Interviewer: The target is the outer membrane lipoprotein Blc: MKLIRQFMLFSLSLMLLGCTGMPDTVKPVTGFDLDRYLGKWYEVARLDHSFERGLDNVSATYSMNDDGSVKVLNRGWDTEDKEWSEAIGKAKFVEAQDIAHLKVSFFGPFYGSYVVYYLEEDYSVALVSGYNSDYFWILSRTPTIESQKLEQYVEVAKNAGFDTASLIYLTMTKRKPINV

The starting minibinder is: MSKKKRREFRWAFDVLVPLQMAYIQDKGLKSLSDELIRIGVEDAGEKYGFTDEEKEELFRLVKEELKKRTQ

Structure prediction before any mutation:
Amino acid sequence: MKLIRQFMLFSLSLMLLGCTGMPDTVKPVTGFDLDRYLGKWYEVARLDHSFERGLDNVSATYSMNDDGSVKVLNRGWDTEDKEWSEAIGKAKFVEAQDIAHLKVSFFGPFYGSYVVYYLEEDYSVALVSGYNSDYFWILSRTPTIESQKLEQYVEVAKNAGFDTASLIYLTMTKRKPINV
Amino acid sequence: MSKKKRREFRWAFDVLVPLQMAYIQDKGLKSLSDELIRIGVEDAGEKYGFTDEEKEELFRLVKEELKKRTQ
């Protein structure tokens, strides 16, 4: 009885590993170089979701864990509580390591899809999709993007089927530093 | 519950719901079993030190929201 239950629980846990969808309209960039993608990215725009609602000065920092997975450090200023919010997650490649299709977890076996479907040649700006067209981010190495370039990225997203009229644009304002 | 713990609780809810919805949709399921919902809630509770009462409340809120979104 115990061994059968343990086997069934183990089998069920393995079935929880596959949350990796994307919109039909996007494809992950190829020739992806993870080492060039590591470091800090500023969130310049997003589609609204409860897990970021009310945050500004949002950033994601990517680094390597010892086990070969990617450490995800998300930070945002909580405008209601007036303090920094942090979350630490883990990302892994879904496909080959030169295909920008990852999965990100913050809790247990559940993963959310992370697809870079547009990436500047110099890795200065990335357009990222989640598992469907409700999830979209514009990430940049700099806190702001020049407005004509930003309009071009928004047009890329619109042509990929995202609801760009609903985008929230983040203004990076000076905030109290996190304790170092 | 402290201010920090309330923020961690809200974050756990706001992340678990879309992650579990993605799983439901990716697997073509109609709903997520109580066992699967609880696995996510227990992991959040371990990570942030939620009490048993806090974990039960998180489970109830996640289950209710998943039910709303799958109807």

Designer: All structures and binding effects here are predictions, not measurements, and may be mistaken.

Interviewer: With Q20->I + Q25->W, would you call the binder stronger or weaker?

Designer: Stronger, by prediction, so this becomes the working design. Binder position 20 still meets target F110, and 25 still meets target Y131. Nonpolar side chains probably suit those rings better than glutamine's polar amide, though neither replacement can be credited separately.

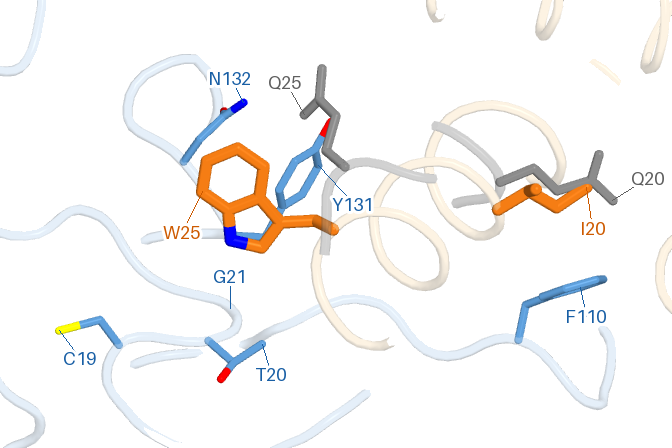
Q20->I + Q25->W near target F110 and Y131, with old side chains gray, new ones orange and target residues blue. These views use one predicted model apiece and draw its polar contacts as dashes; some don't hold up in repeat predictions, and the text doesn't count them.

Interviewer: Would you expect A22->D + D26->E to help it engage the target?

Designer: No, it should hinder engagement, so the working design stays. Binder D22 adds hydrogen bonds to target Y131 and Y135, while position 26 moves from target T20 to C19. But binder P18, W25 and L36 lose their respective contacts with target F51, Y131 and F110, which may outweigh the new bonds.

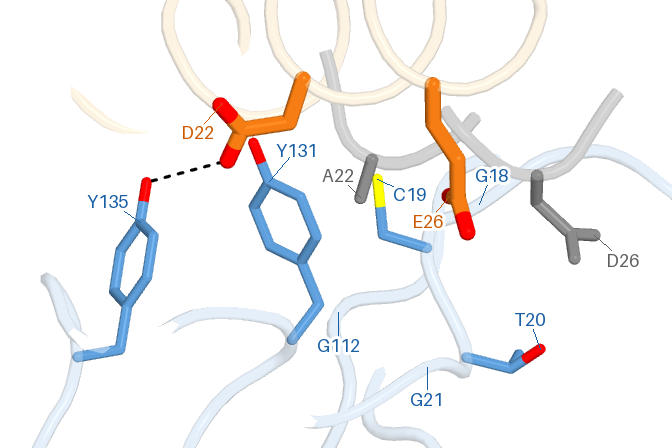
A22->D + D26->E beside target C19, T20, Y131 and Y135.

Interviewer: Does L16->M + Y48->W reduce the binder's hold?

Designer: Yes, the predicted hold is reduced. Both positions still lie against target F107, but binder A12 loses touch with that ring. A flexible methionine and a bulkier tryptophan may together fit less neatly around it.

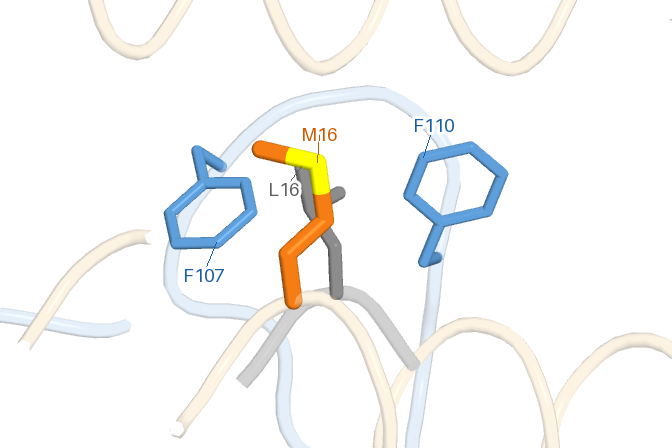
L16->M beside target F107 and F110.

Interviewer: Is binding lower or higher after K3->L + D43->E?

Designer: Lower, as modelled. Binder K3 forms a salt bridge with target D81, whereas the uncharged leucine only grazes target E83. Binder E43 touches target G108 but lacks the aspartate's hydrogen bond to its backbone. Either lost polar interaction could matter.

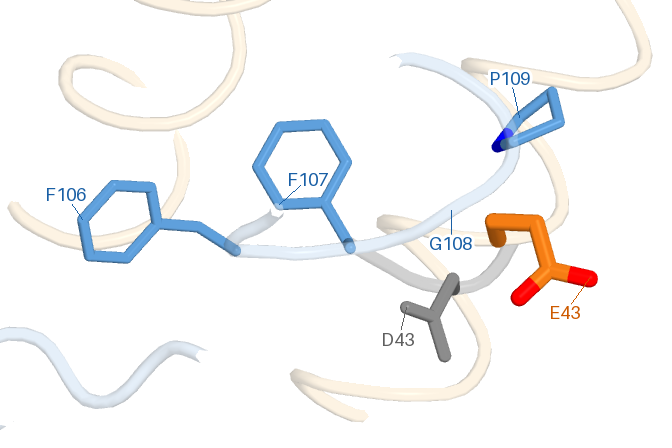
D43->E beside target F107, G108 and P109.

Interviewer: Would M21->Q + L36->H make a stronger or weaker binder?

Designer: Weaker, the prediction says. Binder M21 hardly reaches target Y131, and glutamine finds no lasting contact. Binder L36 rests against target F110, which the more polar histidine only brushes, so thinner nonpolar cover there is a plausible cost.

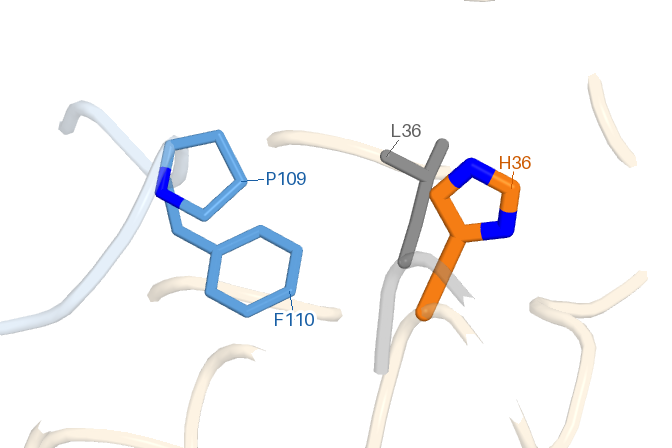
L36->H beside target P109 and F110.

Interviewer: Would A22->D alone help engagement?

Designer: No, it is expected to hinder it. The aspartate keeps alanine's contact with target Y131 and adds a hydrogen bond to the target's S113 backbone, while binder L36 leaves target F110. In this setting, the bond may not repay the cost of stripping water from a charge.

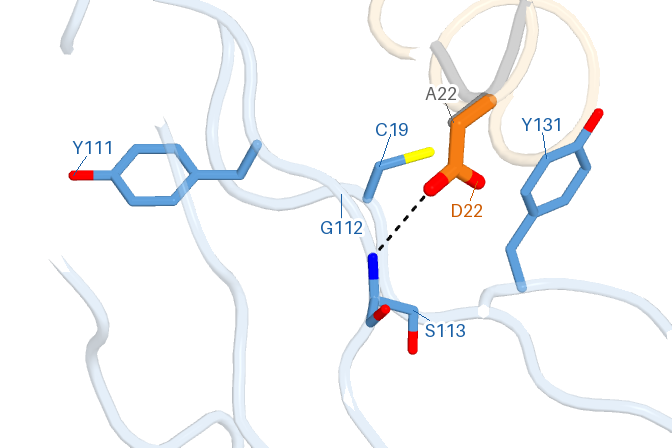
A22->D near target S113 and Y131, with the old binder laid onto the new pose.

Interviewer: Does G40->I + K47->M loosen the hold?

Designer: Yes, the predicted hold is greatly reduced, and no reliable bound arrangement emerges. In the working design, binder G40 skims the target's F107 to F110 loop, while binder K47 lies along F107 and hydrogen-bonds to the target's F106 backbone. Isoleucine may crowd the loop, and methionine cannot make that bond, but I cannot apportion the damage.

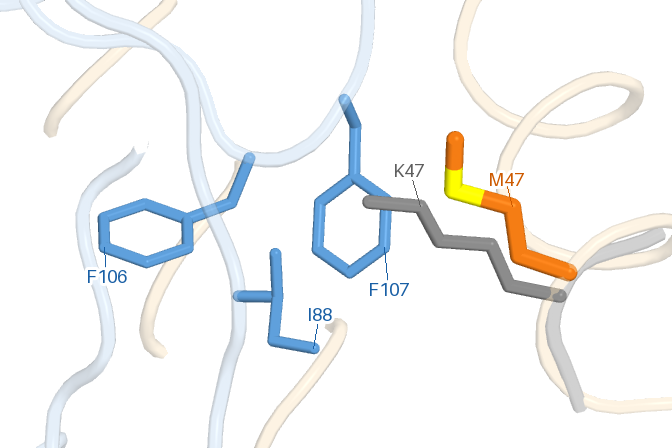
K47->M near target I88, F106 and F107, with the variant laid onto the earlier design's pose.

Interviewer: After R7->K + W11->I, is binding lower or higher?

Designer: Lower, as computed. Lysine preserves arginine's salt bridges to target D78 and D81 and adds one to E83. However, binder W11 spans target F51, A87, F106 and F107, while isoleucine merely grazes target S85 and E86. Losing the broad ring seems the likelier cause.

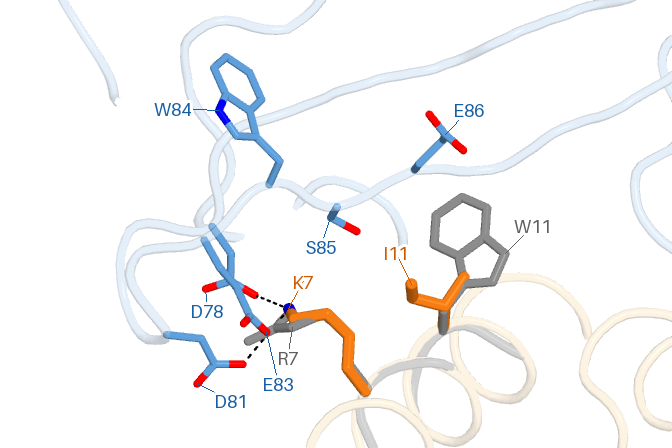
R7->K + W11->I near target D78, D81, E83 and S85, with the old binder laid onto the new pose.

Interviewer: Would you call the variant with R7->H + G40->P stronger or weaker?

Designer: Weaker, by prediction. Histidine trades arginine's salt bridges with target D78 and D81 for hydrogen bonds, and being mostly neutral, it probably suits this acidic patch less. Proline rests on target F110, which glycine only skims, but may strain the binder's second helix.

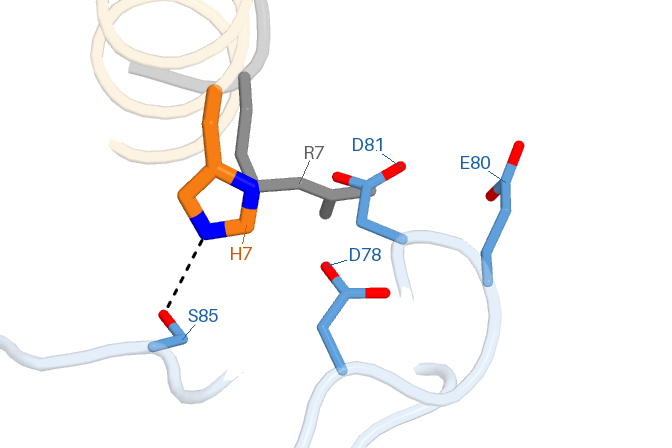
R7->H beside target D78 and D81.

Interviewer: Should P18->V + A22->D help the binder engage?

Designer: Yes, it should help, and both replacements join the working design. Valine keeps proline's contacts with target F51 and Y135. Binder D22 reaches target T20, G112 and the S113 backbone as well as Y131, and binder D26 gains hydrogen bonds to the target backbone at T20 and G21. Since A22->D alone fares worse, valine appears to make the difference, perhaps because removing proline lets the first helix seat the aspartate better.

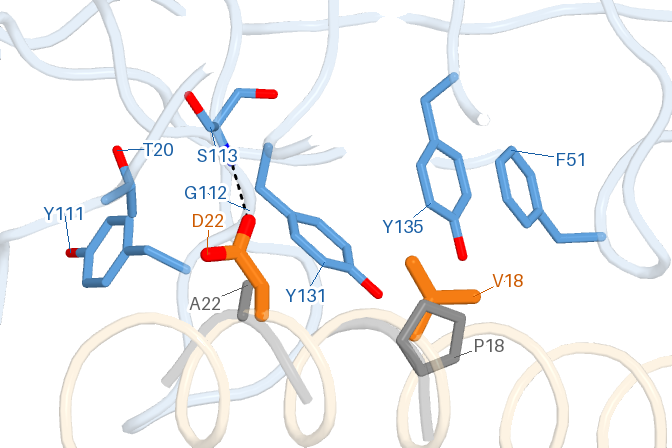
P18->V + A22->D among target T20, F51, S113, Y131 and Y135.

Interviewer: Does W11->M + I39->S reduce how well it holds on?

Designer: Yes, the modelled hold is reduced. Binder W11 covers target A87, F106 and F107, whereas methionine just brushes target F51 and S85. Serine likewise keeps little of isoleucine's contact with target P109. Both remove nonpolar surface, which probably explains the decline.

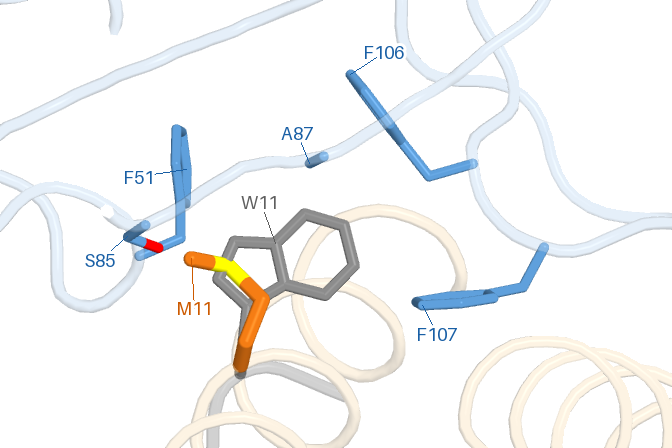
W11->M near target F51, A87, F106 and F107.

Interviewer: Is binding lower or higher with L19->F + D43->I?

Designer: Much lower, in the prediction. Phenylalanine keeps leucine's contacts with target F110 and Y111 and adds G112. Isoleucine lies along target F107 to P109 but gives up the hydrogen bond to the G108 backbone. Binder W11 and V15 also lose target F107 and F106 respectively, so added contacts may come at the expense of overall fit.

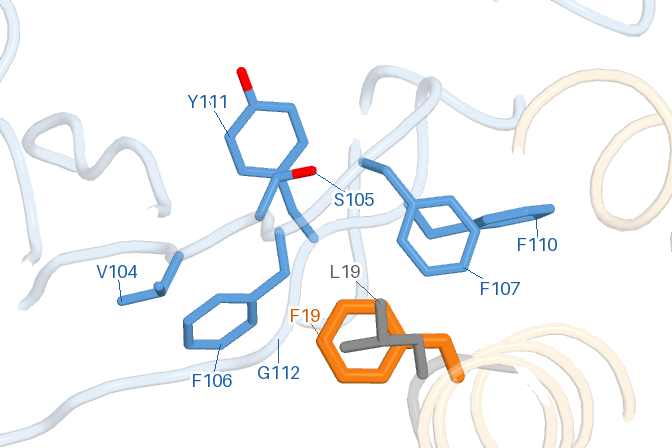
L19->F beside target F110, Y111 and G112.

Interviewer: Would D14->A + Y23->M leave the binder stronger or weaker?

Designer: Weaker, as predicted here. Alanine still touches target S50 and F51 but cannot keep aspartate's hydrogen bond to S50. Methionine still meets target F110, without tyrosine's aromatic ring. Either difference could be responsible.

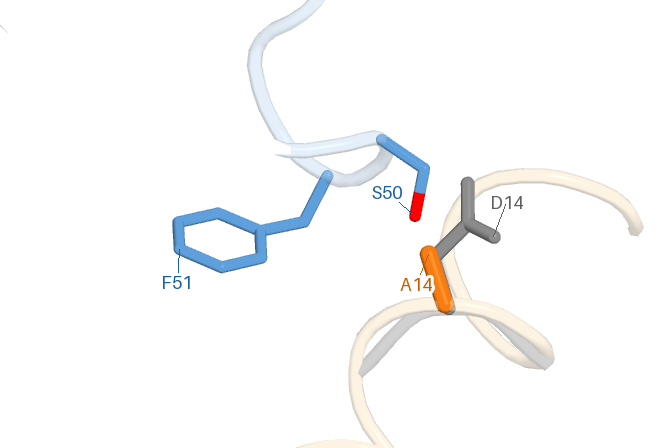
D14->A beside target S50 and F51.

Interviewer: Would you expect L19->I to aid engagement?

Designer: No, it should hinder it severely. Both side chains touch target F110 and Y111, and binder D26 merely loses its hydrogen bond to the target's T20 backbone, so the contacts don't explain so large a drop. Isoleucine branches closer to the backbone, and this site may need leucine's particular shape.

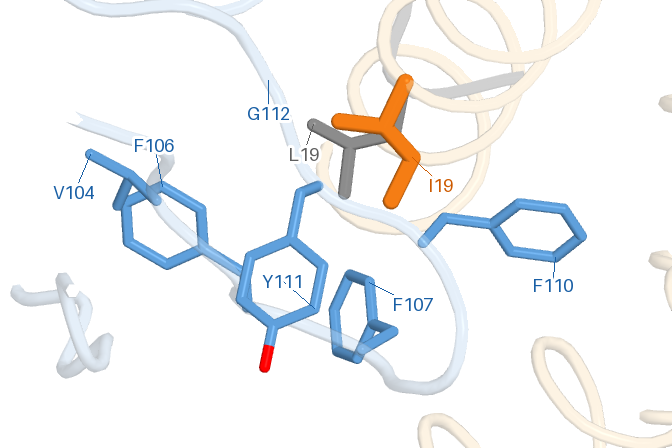
L19->I beside target F110 and Y111.

Interviewer: Does A44->E lessen the binder's grip?

Designer: Yes, the predicted grip falls sharply. Alanine sits against target F107, while glutamate scarcely reaches target F106 and the binder shifts. Binder W11 loses target A87 and F106, and binder R7 loses its salt bridge to target D81. A long, charged side chain apparently cannot fit this snug, nonpolar spot.

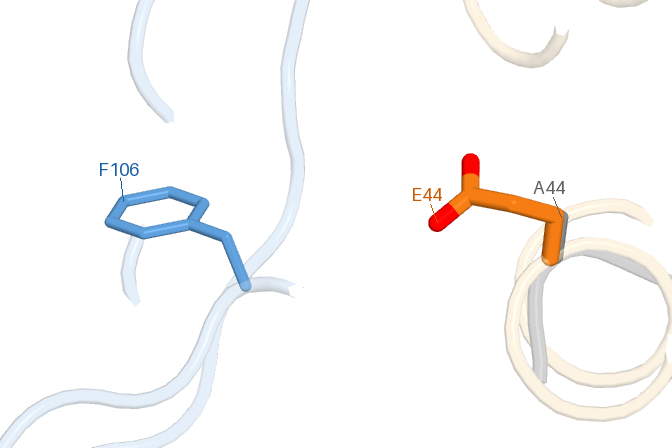
A44->E near target F106, with the old binder laid onto the new pose.

Interviewer: Is binding lower or higher after A12->Y?

Designer: Far lower, as computed. Tyrosine touches target F107 just as alanine does, but binder A44 loses that ring and binder V15 loses target F106. The extra bulk probably disturbs the cradle around these phenylalanines.

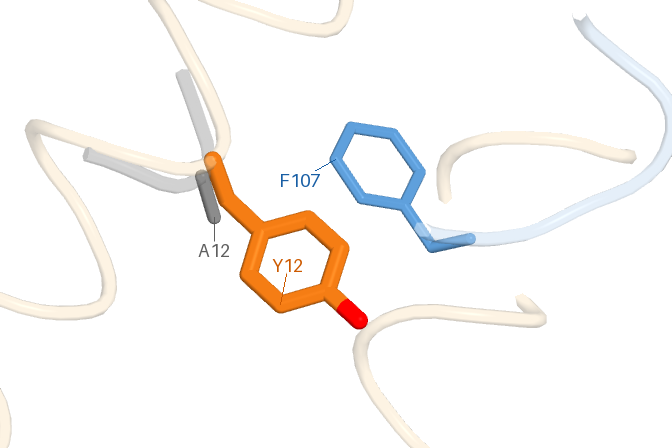
A12->Y beside target F107.

Interviewer: With D22->E, would you call the binder stronger or weaker?

Designer: Stronger, by prediction, and the replacement is kept. Glutamate retains the contacts with target G112 and Y131 and the bond to the S113 backbone, though it leaves target T20. Binder R10 gains a salt bridge with target D78, and binder G40 a backbone-to-backbone hydrogen bond with target G108, while binder L19 and D26 lose target Y111 and T20 respectively. The longer side chain may keep its anchor while letting the binder settle better elsewhere.

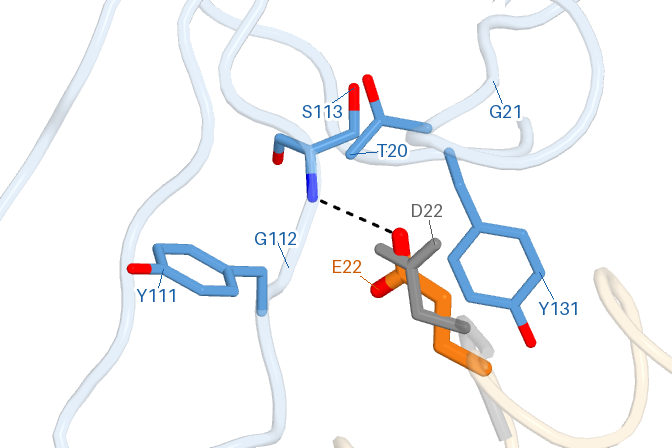
D22->E beside target G112, S113 and Y131.

Interviewer: Which design comes out best overall?

Designer: The one carrying P18->V + Q20->I + A22->E + Q25->W, predicted to bind far better than the start, with a confidently modelled interface: MSKKKRREFRWAFDVLVVLIMEYIWDKGLKSLSDELIRIGVEDAGEKYGFTDEEKEELFRLVKEELKKRTQ

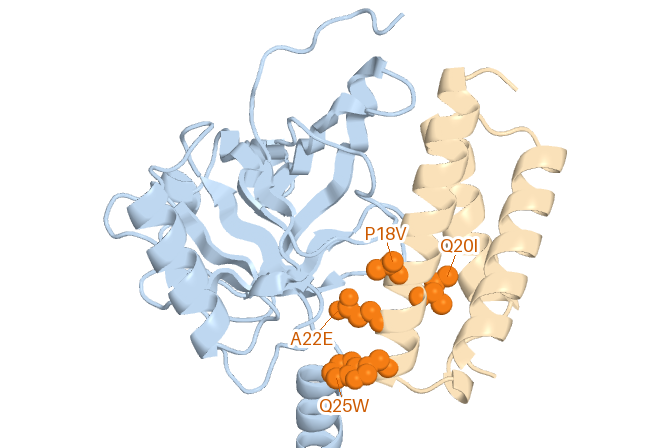
The final complex, with the target pale blue, the binder pale orange and side chains that differ from the start as orange spheres.

Interviewer: What does this target want from a binder?

Designer: The predictions favor a close, largely nonpolar fit around the target's F106 to F110 loop. Target F107 is cradled by binder W11, A12, V15, L16, A44, K47 and Y48, with a broad ring preferred at 11 and small side chains at 12 and 44. Target F110 is covered by binder L19, I20, Y23 and L32, with leucine specifically favored at 19. Binder I39 meets target P109, V18 meets target F51 and Y135, and W25 meets target Y131.

Around that core, they favor positive charges at binder 7 and 10, facing the target's acidic D78, D81 and E83 patch, and hydrogen bonds to the target backbone from binder E22, G40, D43 and K47. An acid at binder 22 appears in improved designs only alongside valine at 18.

They argue most clearly against bulk at binder 12, a long charged residue at 44 and isoleucine at 19. Replacing binder G40, shrinking W11 or removing the polar anchors also looks unfavorable, though that evidence comes from paired replacements.